# Reading a nanobody interface one change at a time: lecture notes

Target: MFTYKIENSYCAITGYKGEVPSELVVPETIEGATVCSITDNAFAGCTTLEKVTLPPTVQMIGHKAFKDCKNLKTINTKNVTHLRPDAFEGVVIA
Starting nanobody: QVQLVESGGGLVQVGGSLRLSCVVSGSIDRLDLMGWYRQAPGKRREMVADINDAGSASYAGSVKGRFTISRDNAKKTSYLQMNNVKPEDTGVYYCRLISDSIYWGQGTQVTVSS

Backbone model:
Amino acid sequence: MFTYKIENSYCAITGYKGEVPSELVVPETIEGATVCSITDNAFAGCTTLEKVTLPPTVQMIGHKAFKDCKNLKTINTKNVTHLRPDAFEGVVIA
Amino acid sequence: QVQLVESGGGLVQVGGSLRLSCVVSGSIDRLDLMGWYRQAPGKRREMVADINDAGSASYAGSVKGRFTISRDNAKKTSYLQMNNVKPEDTGVYYCRLISDSIYWGQGTQVTVSS
């Protein structure tokens, strides 16, 4: 299940508790708050992760958010306006 | 159809310099994150450098101070300036693009001779 924090009706995804699925669908809202960001290190080292679906509300991807997601092959960052340059460090599957 | 084409690889002497280029062609709206990865024989592909659309860059520790990534958004091109090259820099260099998908180039060989 997603771990997260909510401030002022905005939700930041901080990670995932338990076994991370191969396809991760980030919800648009959690507890009535709009999901706007993936925080630093949120999914760092998630080697089982192959596909991430981001809602249009996610505009930030933090430092090392997907670091070493070595099997990640599918993500669309089209709505992300603040993409940290190390967010996909170690995402290497072709 | 989006294609990434690397150029500028070749043979370079230890301590020398080389500049790699990666041109993105095809219909693509955004070049969110452009980067360079490398793979030596028998090793995993590893990050060298990434640069976002605002020009902020991240580097592997092994290349900091020696390599510089840059981009020209009008030409849809990223560059990797490799200075003071070492034998451990030998490998196939791949450009990567994060955008509406993850895209990879075909790679260009860099060989550092002693």

## The site and the starting interface

The target was a cell surface protein from the bacterium *Acetivibrio ethanolgignens*; the sequence may be only one domain of it. The binder was a nanobody, a single antibody domain that contacts its target mainly through three loops, CDR1 to CDR3. Residues of both proteins are numbered sequentially along the chains shown, not by an antibody scheme.

All the structures here are models, and each effect on binding is likewise computed, from how a structure prediction model judged the interface, not measured at the bench. Whether any of these designs really binds is unknown.

The modelled site lay in loops near the target's C-terminal end, from Lys70 to Ala94. It offered three kinds of surface: a greasy part (Leu72, Ile75, Leu83, Pro85, Phe88, Val92), exposed backbone able to hydrogen-bond (around Thr77, Val80, Phe88 and Val91), and positive charge from lysines, including Lys70 and Lys78.

In the starting model, binder CDR1 placed Arg30 and Asp32 near target Lys78 and Thr77, and Leu33 against Pro85 and Phe88. In CDR2, Asn52 hydrogen-bonded to the backbone of Leu83. In CDR3, Ile98 met Phe88, Ser99 hydrogen-bonded with Thr77, and Ile102 sat against Leu72, Lys73 and Ile75. Framework residues Tyr37, Met47 and Trp104 added contacts of their own. This design was the first incumbent, the version each new change had to beat.

## Trial 1: Ser99→Asp

This trial changed Ser99, in the binder's CDR3, to aspartate, and predicted affinity fell sharply. The incumbent's Ser99 had hydrogen-bonded to target Thr77 through its backbone. Asp99 kept no steady contact with the target. Neighbouring Asp100 picked up hydrogen bonds to Ile75 and Thr77, but Trp104 lost its bond to the backbone of Ile93. A likely reason is that a larger, charged side chain did not suit this spot. The incumbent stayed as it was.

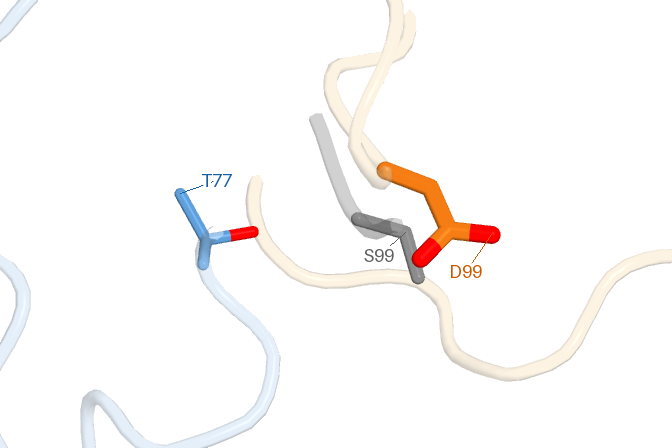
Close-up of Ser99→Asp, with the old side chain in gray, the new one in orange and target residue Thr77 in blue. The close-ups each come from a single predicted structure, whose polar contacts are dashed; some don't hold up in repeat predictions, and the text doesn't count them.

## Trial 2: Ile102→Leu

Here Ile102, also in CDR3, became leucine, and the variant was predicted to bind far worse. Ile102 had rested against target Leu72, Lys73 and Ile75. With Leu102, the model no longer settled on a reliable placement of the binder, so there were no new contacts to interpret. Both side chains are greasy and equal in number of atoms; they differ in where they branch. The site may therefore be sensitive to side-chain shape here, though that is only an inference. Ile102 was kept.

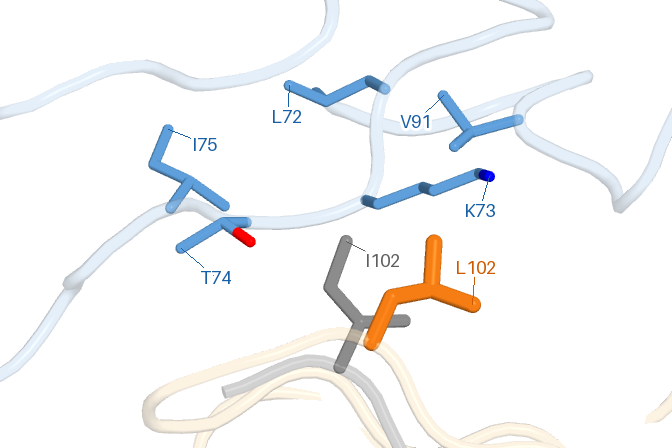
Close-up of Ile102→Leu, with target residues Leu72, Lys73, Thr74, Ile75 and Val91.

## Trial 3: Asp100→Tyr

The change Asp100→Tyr, again in CDR3, was predicted to be strongly deleterious. Asp100 had made only light contact with target Ile75 and Asn76, so little seemed to be at stake. Yet the whole binder was modelled in a different pose, with Tyr100 against Lys5, Glu7, Ala12 and Thr39, far along the sequence from the original site. The large aromatic ring may have favored this other surface. The lesson is that a residue with few contacts can still matter to where a binder is placed. The incumbent did not change.

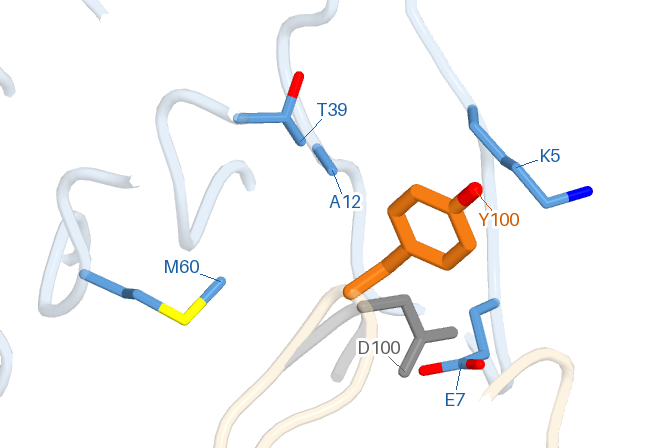
Close-up of Asp100→Tyr, with the old binder laid onto the new pose and target residues Lys5, Glu7, Ala12, Thr39 and Met60.

## Trial 4: Ser99→Gly

Position 99 was tested again, this time with glycine, and predicted affinity was once more far lower. Unlike Asp99, Gly99 kept the backbone hydrogen bonds to target Thr77. The only listed loss was elsewhere, where Trp104 no longer touched Ala94. That seems a small loss for so large a predicted drop, and the contacts do not fully explain it. Glycine does make a backbone more flexible, which may have played a part. Ser99 remained in the incumbent.

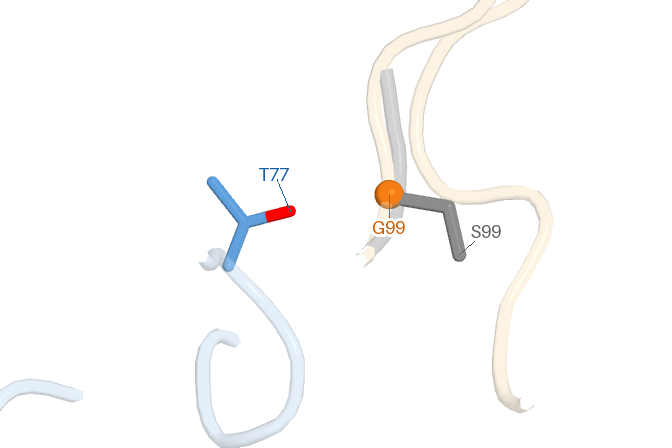
Close-up of Ser99→Gly, with target residue Thr77.

## Trial 5: Arg30→Thr

In CDR1, Arg30 was replaced by threonine, and predicted affinity rose. On paper the change gave up a good deal: Arg30 had hydrogen-bonded to the backbone of target Lys78 and Val80 and lain against Lys78, whereas Thr30 only grazed Lys78. Arg96 also lost its contact with Phe88, while Asp32 came to rest against Thr77. The probable benefit was relief of like charge, since arginine and lysine are both positive. The new incumbent carried Thr30.

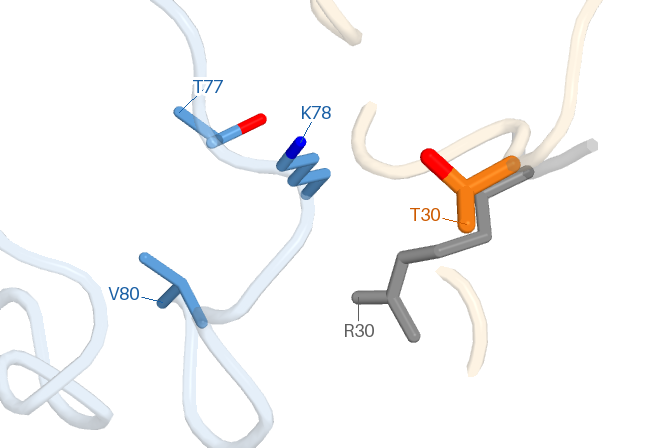
Close-up of Arg30→Thr, with target residues Thr77, Lys78 and Val80.

## Trial 6: Ser101→Asn

Ser101→Asn, in CDR3, was built on the Thr30 design and was predicted to be much worse than it. Ser101 had made slight contact with target Lys73 and Ile75; Asn101 made equally slight contact with Thr74 and Ile75. Nothing in that modest shift accounts for the size of the drop, so the cause is best left open. The incumbent was unchanged.

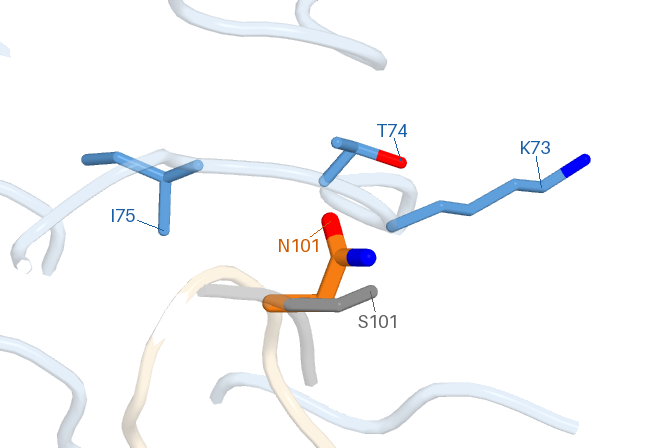
Close-up of Ser101→Asn, with target residues Lys73, Thr74 and Ile75.

## Trial 7: Asp32→Pro

Replacing Asp32 in CDR1 with proline was predicted to be neutral. Asp32 had hydrogen-bonded to target Thr77 and rested against it; Pro32 only skimmed Thr77 and Leu83. At the same time, Leu33 gained contact with Leu83, and Arg96 met Phe88 again. These gains may have offset the lost hydrogen bond, which proline's side chain cannot make. With no predicted advantage, the change was not carried forward, and Asp32 stayed.

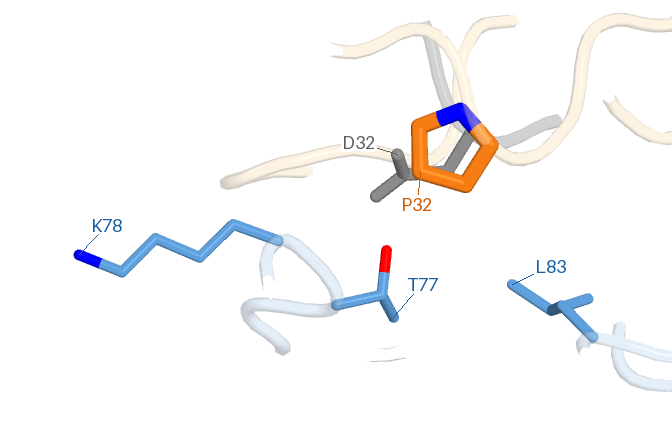
Close-up of Asp32→Pro, with target residues Thr77, Lys78 and Leu83.

## Trial 8: Ile102→Tyr

Ile102 was now changed to tyrosine, and the result was expected to hurt binding badly. As with Leu102, the model gave no dependable placement, so the old contacts with target Leu72, Lys73 and Ile75 could not be compared with new ones. Tyrosine is larger than isoleucine and carries a polar hydroxyl, either of which may have suited this greasy spot poorly. Ile102 was retained.

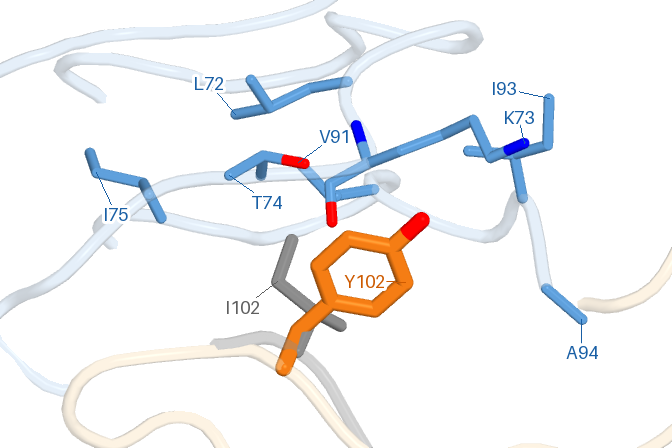
Close-up of Ile102→Tyr, with the variant laid onto the earlier design's pose and target residues Leu72, Lys73, Thr74, Ile75, Val91, Ile93 and Ala94.

## Trial 9: Asp32→Asn

Asp32 was changed again, now to asparagine, and this version was predicted to bind better than the incumbent. Asp32 had hydrogen-bonded to target Thr77. Asn32 stayed against Thr77 and its side chain hydrogen-bonded to the backbone of both Thr77 and Val80. Leu33 also reached Leu83, and Arg96 regained Phe88, but both of those gains had appeared with Pro32 too. What set Asn32 apart was its own polar contact, a plausible source of the improvement: an uncharged amide suits exposed backbone. The incumbent now carried Thr30 and Asn32.

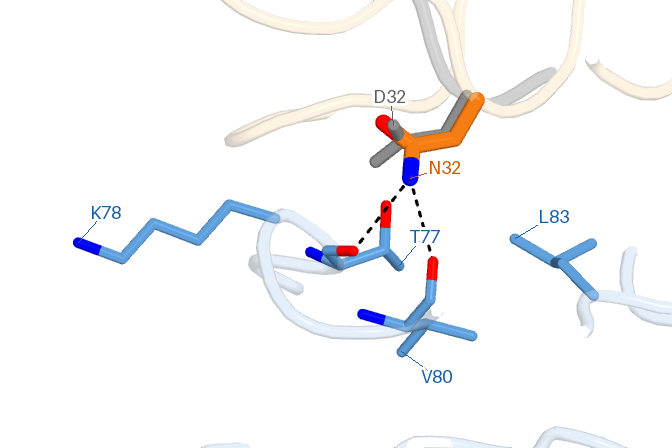
Close-up of Asp32→Asn, with target residues Thr77, Lys78, Val80 and Leu83.

## Trial 10: Ile102→Tyr, on the Asn32 design

The earlier tyrosine change was repeated on the new incumbent, and predicted affinity again fell far. This time there was a pose to read. Tyr102 kept the contacts with target Leu72, Lys73 and Ile75 and added Val91. Elsewhere, however, Tyr37 lost its hydrogen bond to the backbone of Gly90, and Arg96 lost Phe88. The bulkier ring may have disturbed its neighbours, so more contact at one residue did not mean a better interface. Ile102 stayed.

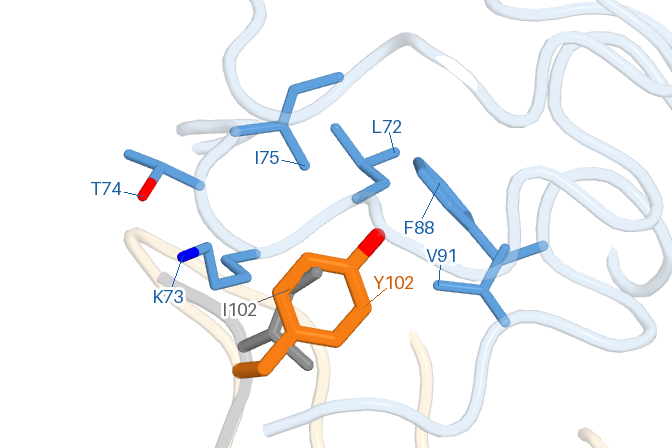
Close-up of Ile102→Tyr on the Asn32 design, with target residues Leu72, Lys73, Thr74, Ile75, Phe88 and Val91.

## Trial 11: Ala57→Pro

In CDR2, Ala57→Pro made no real difference to predicted affinity. Ala57 had touched target Pro85 only lightly, and Pro57 did the same. Swapping one small nonpolar residue for another at the margin of the contact probably altered little. The incumbent kept Ala57.

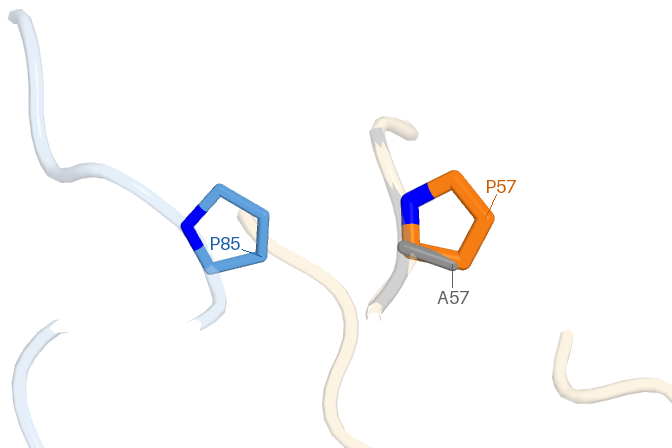
Close-up of Ala57→Pro, with target residue Pro85.

## Trial 12: Ile98→Tyr

The change Ile98→Tyr, in CDR3, was predicted to be severely deleterious. Ile98 had sat against target Thr77 and Phe88. Tyr98 held on to Phe88 and exchanged Thr77 for Ile75, but the framework suffered: Tyr37 lost its hydrogen bonds to the backbone of Phe88 and Gly90, and Met47 lost Glu89. The larger side chain probably did not fit without displacing its neighbours. Ile98 was kept.

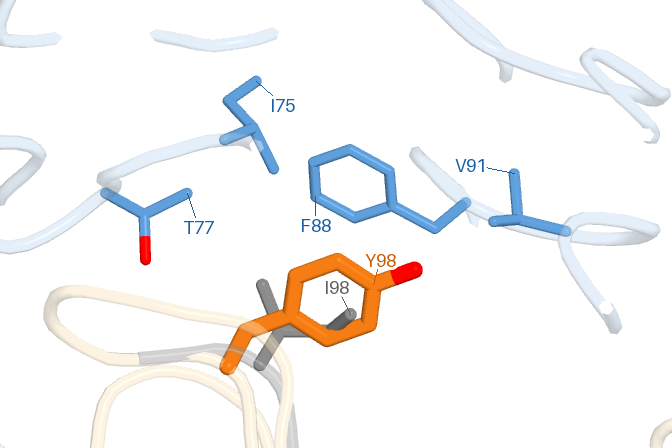
Close-up of Ile98→Tyr, with target residues Ile75, Thr77, Phe88 and Val91.

## Trial 13: Thr30→Val

Thr30, gained earlier, was changed to valine, and predicted affinity held level. Both side chains made the same slight contact with target Lys78. They are similar in size and neither is charged, which fits the idea that losing arginine's charge mattered more than what replaced it. Thr30 remained.

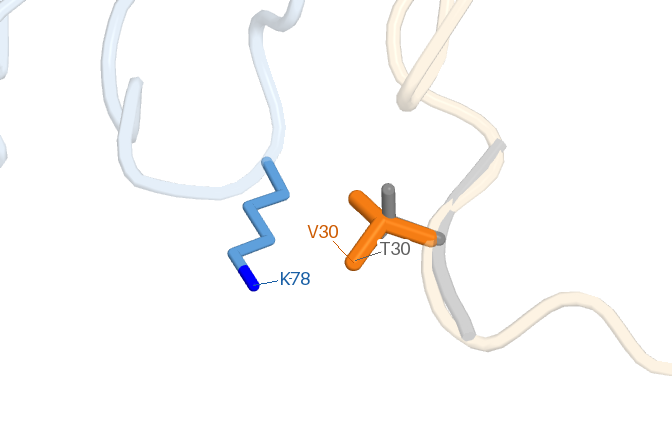
Close-up of Thr30→Val, with target residue Lys78.

## Trial 14: Ser56→His

Ser56→His, in CDR2, was also predicted to be neutral. Ser56 had only brushed target Pro85, while the larger His56 lay against it more fully. The added contact brought no predicted gain, perhaps because this spot contributes little. Ser56 was left in place.

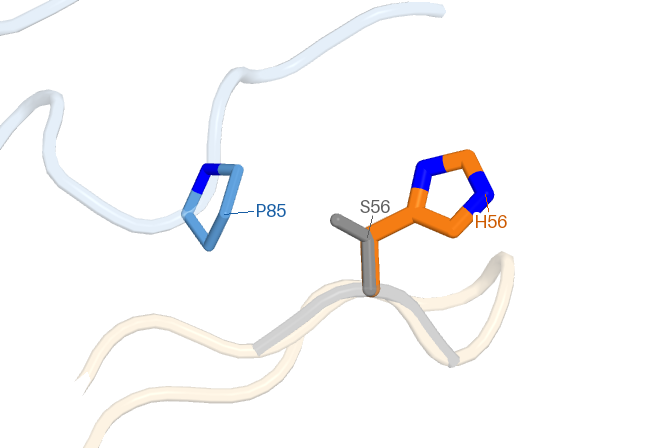
Close-up of Ser56→His, with target residue Pro85.

## Trial 15: Leu33→His

When Leu33 in CDR1 became histidine, the design was predicted to bind far worse. Leu33 had been in contact with target Leu83, Pro85 and Phe88, all nonpolar. With His33, the model found no trustworthy arrangement. A more polar side chain was probably a poor match for such greasy surroundings. Leu33 stayed in the incumbent.

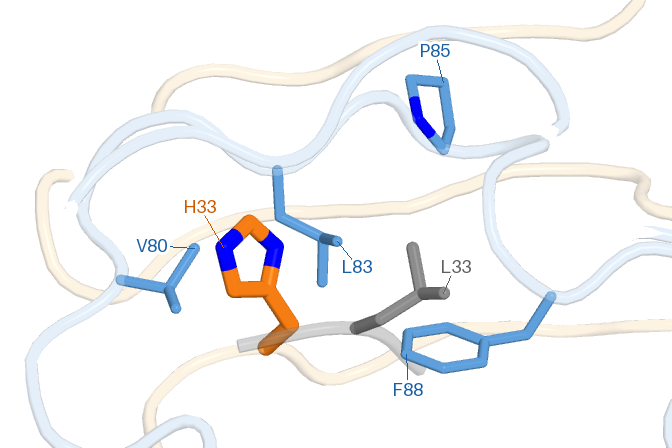
Close-up of Leu33→His, with target residues Val80, Leu83, Pro85 and Phe88.

## Trial 16: Ser101→Phe

Position 101 was revisited with phenylalanine, and predicted affinity dropped steeply. Ser101 had made only faint contact with target Lys73 and Ile75, and with Phe101 the modelled binder had no reliable position. A large aromatic side chain was probably too bulky for this part of CDR3. The incumbent kept its serine.

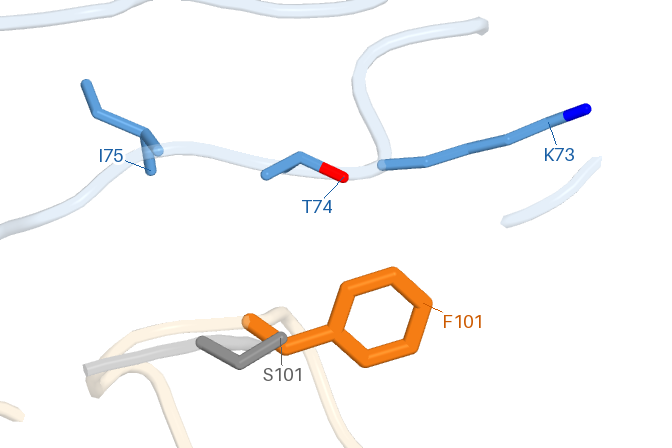
Close-up of Ser101→Phe, with target residues Lys73, Thr74 and Ile75.

## Trial 17: Ser101→Asp

Aspartate at the same position was predicted to be neutral. Asp101 lay against target Thr74, and its backbone hydrogen-bonded with that of Ile75, contacts Ser101 had lacked, yet they brought no predicted benefit. Asp and Asn are nearly the same size, so bulk alone cannot explain the earlier Asn101 result; that variant was also built on a different incumbent, before Asn32 arrived. Ser101 was retained.

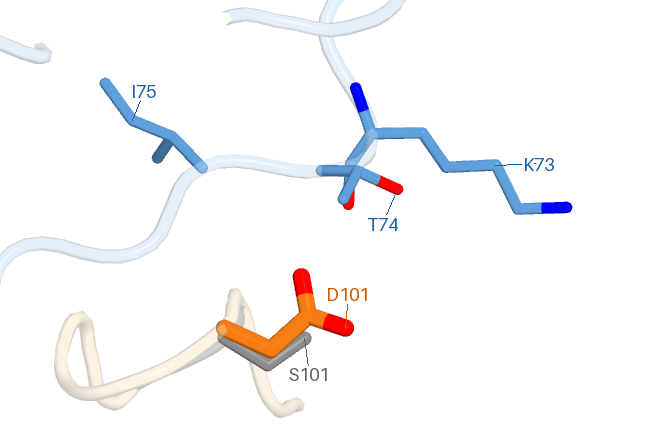
Close-up of Ser101→Asp, with target residues Lys73, Thr74 and Ile75.

## Trial 18: Ser101→Gly

Finally, Ser101→Gly left predicted affinity about where it was. The light contact moved from target Lys73 and Ile75 to Ile75 and Asn76. With so little side-chain contact to lose, a neutral result is unsurprising. The incumbent stood.

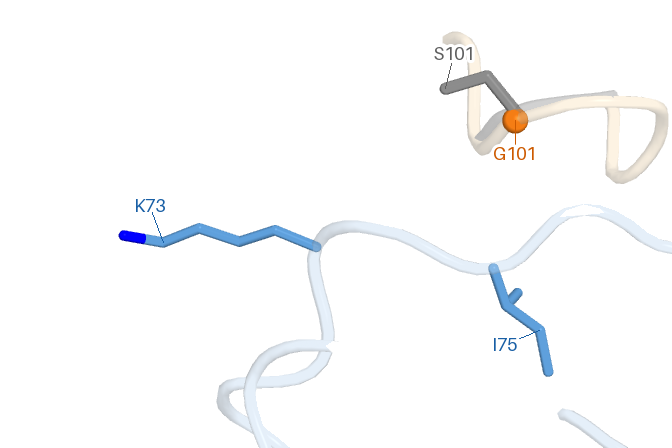
Close-up of Ser101→Gly, with target residues Lys73 and Ile75.

## The final design

The best design overall was the incumbent from Trial 9, carrying Arg30→Thr + Asp32→Asn. It was predicted to bind far better than the starting nanobody, and its modelled interface was a confident one.

Final nanobody: QVQLVESGGGLVQVGGSLRLSCVVSGSIDTLNLMGWYRQAPGKRREMVADINDAGSASYAGSVKGRFTISRDNAKKTSYLQMNNVKPEDTGVYYCRLISDSIYWGQGTQVTVSS

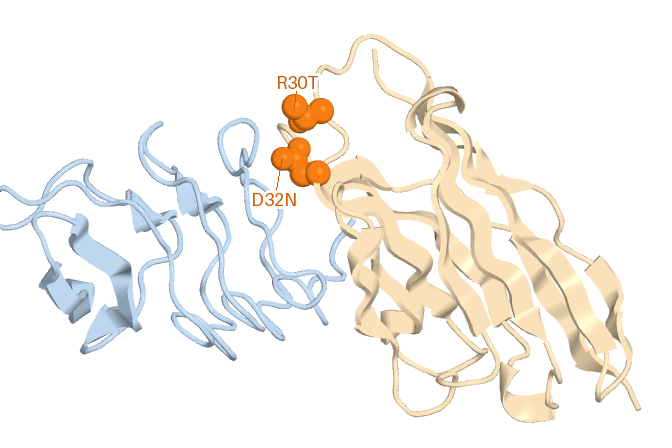
The whole final complex, with the target in pale blue, the binder in pale orange and the side chains that differ from the start as orange spheres.

## What this target wants from a binder

The predictions favor a greasy core on the binder. Leu33 faced target Leu83, Pro85 and Phe88; Ile98 faced Thr77 and Phe88; Ile102 faced Leu72, Lys73 and Ile75. Every replacement tried at these positions was predicted to be far worse, including the conservative Ile102→Leu, so they are best left alone.

Near target Lys78, the predictions favor a small, uncharged residue at position 30, where threonine and valine scored alike and arginine did worse. At position 32, they favor asparagine, whose side chain can hydrogen-bond to the backbone of Thr77 and Val80; aspartate and proline were about level with each other, and both fell short of it.

Ser99 is best kept, since both aspartate and glycine were predicted to hurt, although the glycine result is not well explained. Position 101 tolerated aspartate and glycine but not phenylalanine, and the poor result for asparagine remains a puzzle. Tyrosine at position 100 should be avoided, as it came with a different pose. Positions 56 and 57, at the edge near Pro85, appear to offer little either way.

Tyr37, Asn52, Arg96 and Trp104 also made contacts throughout the final model, but none was itself changed, so their importance is inferred from the model alone. Across the trials, adding contact did not reliably raise predicted affinity; matching charge, size and polarity to the surface was the better guide.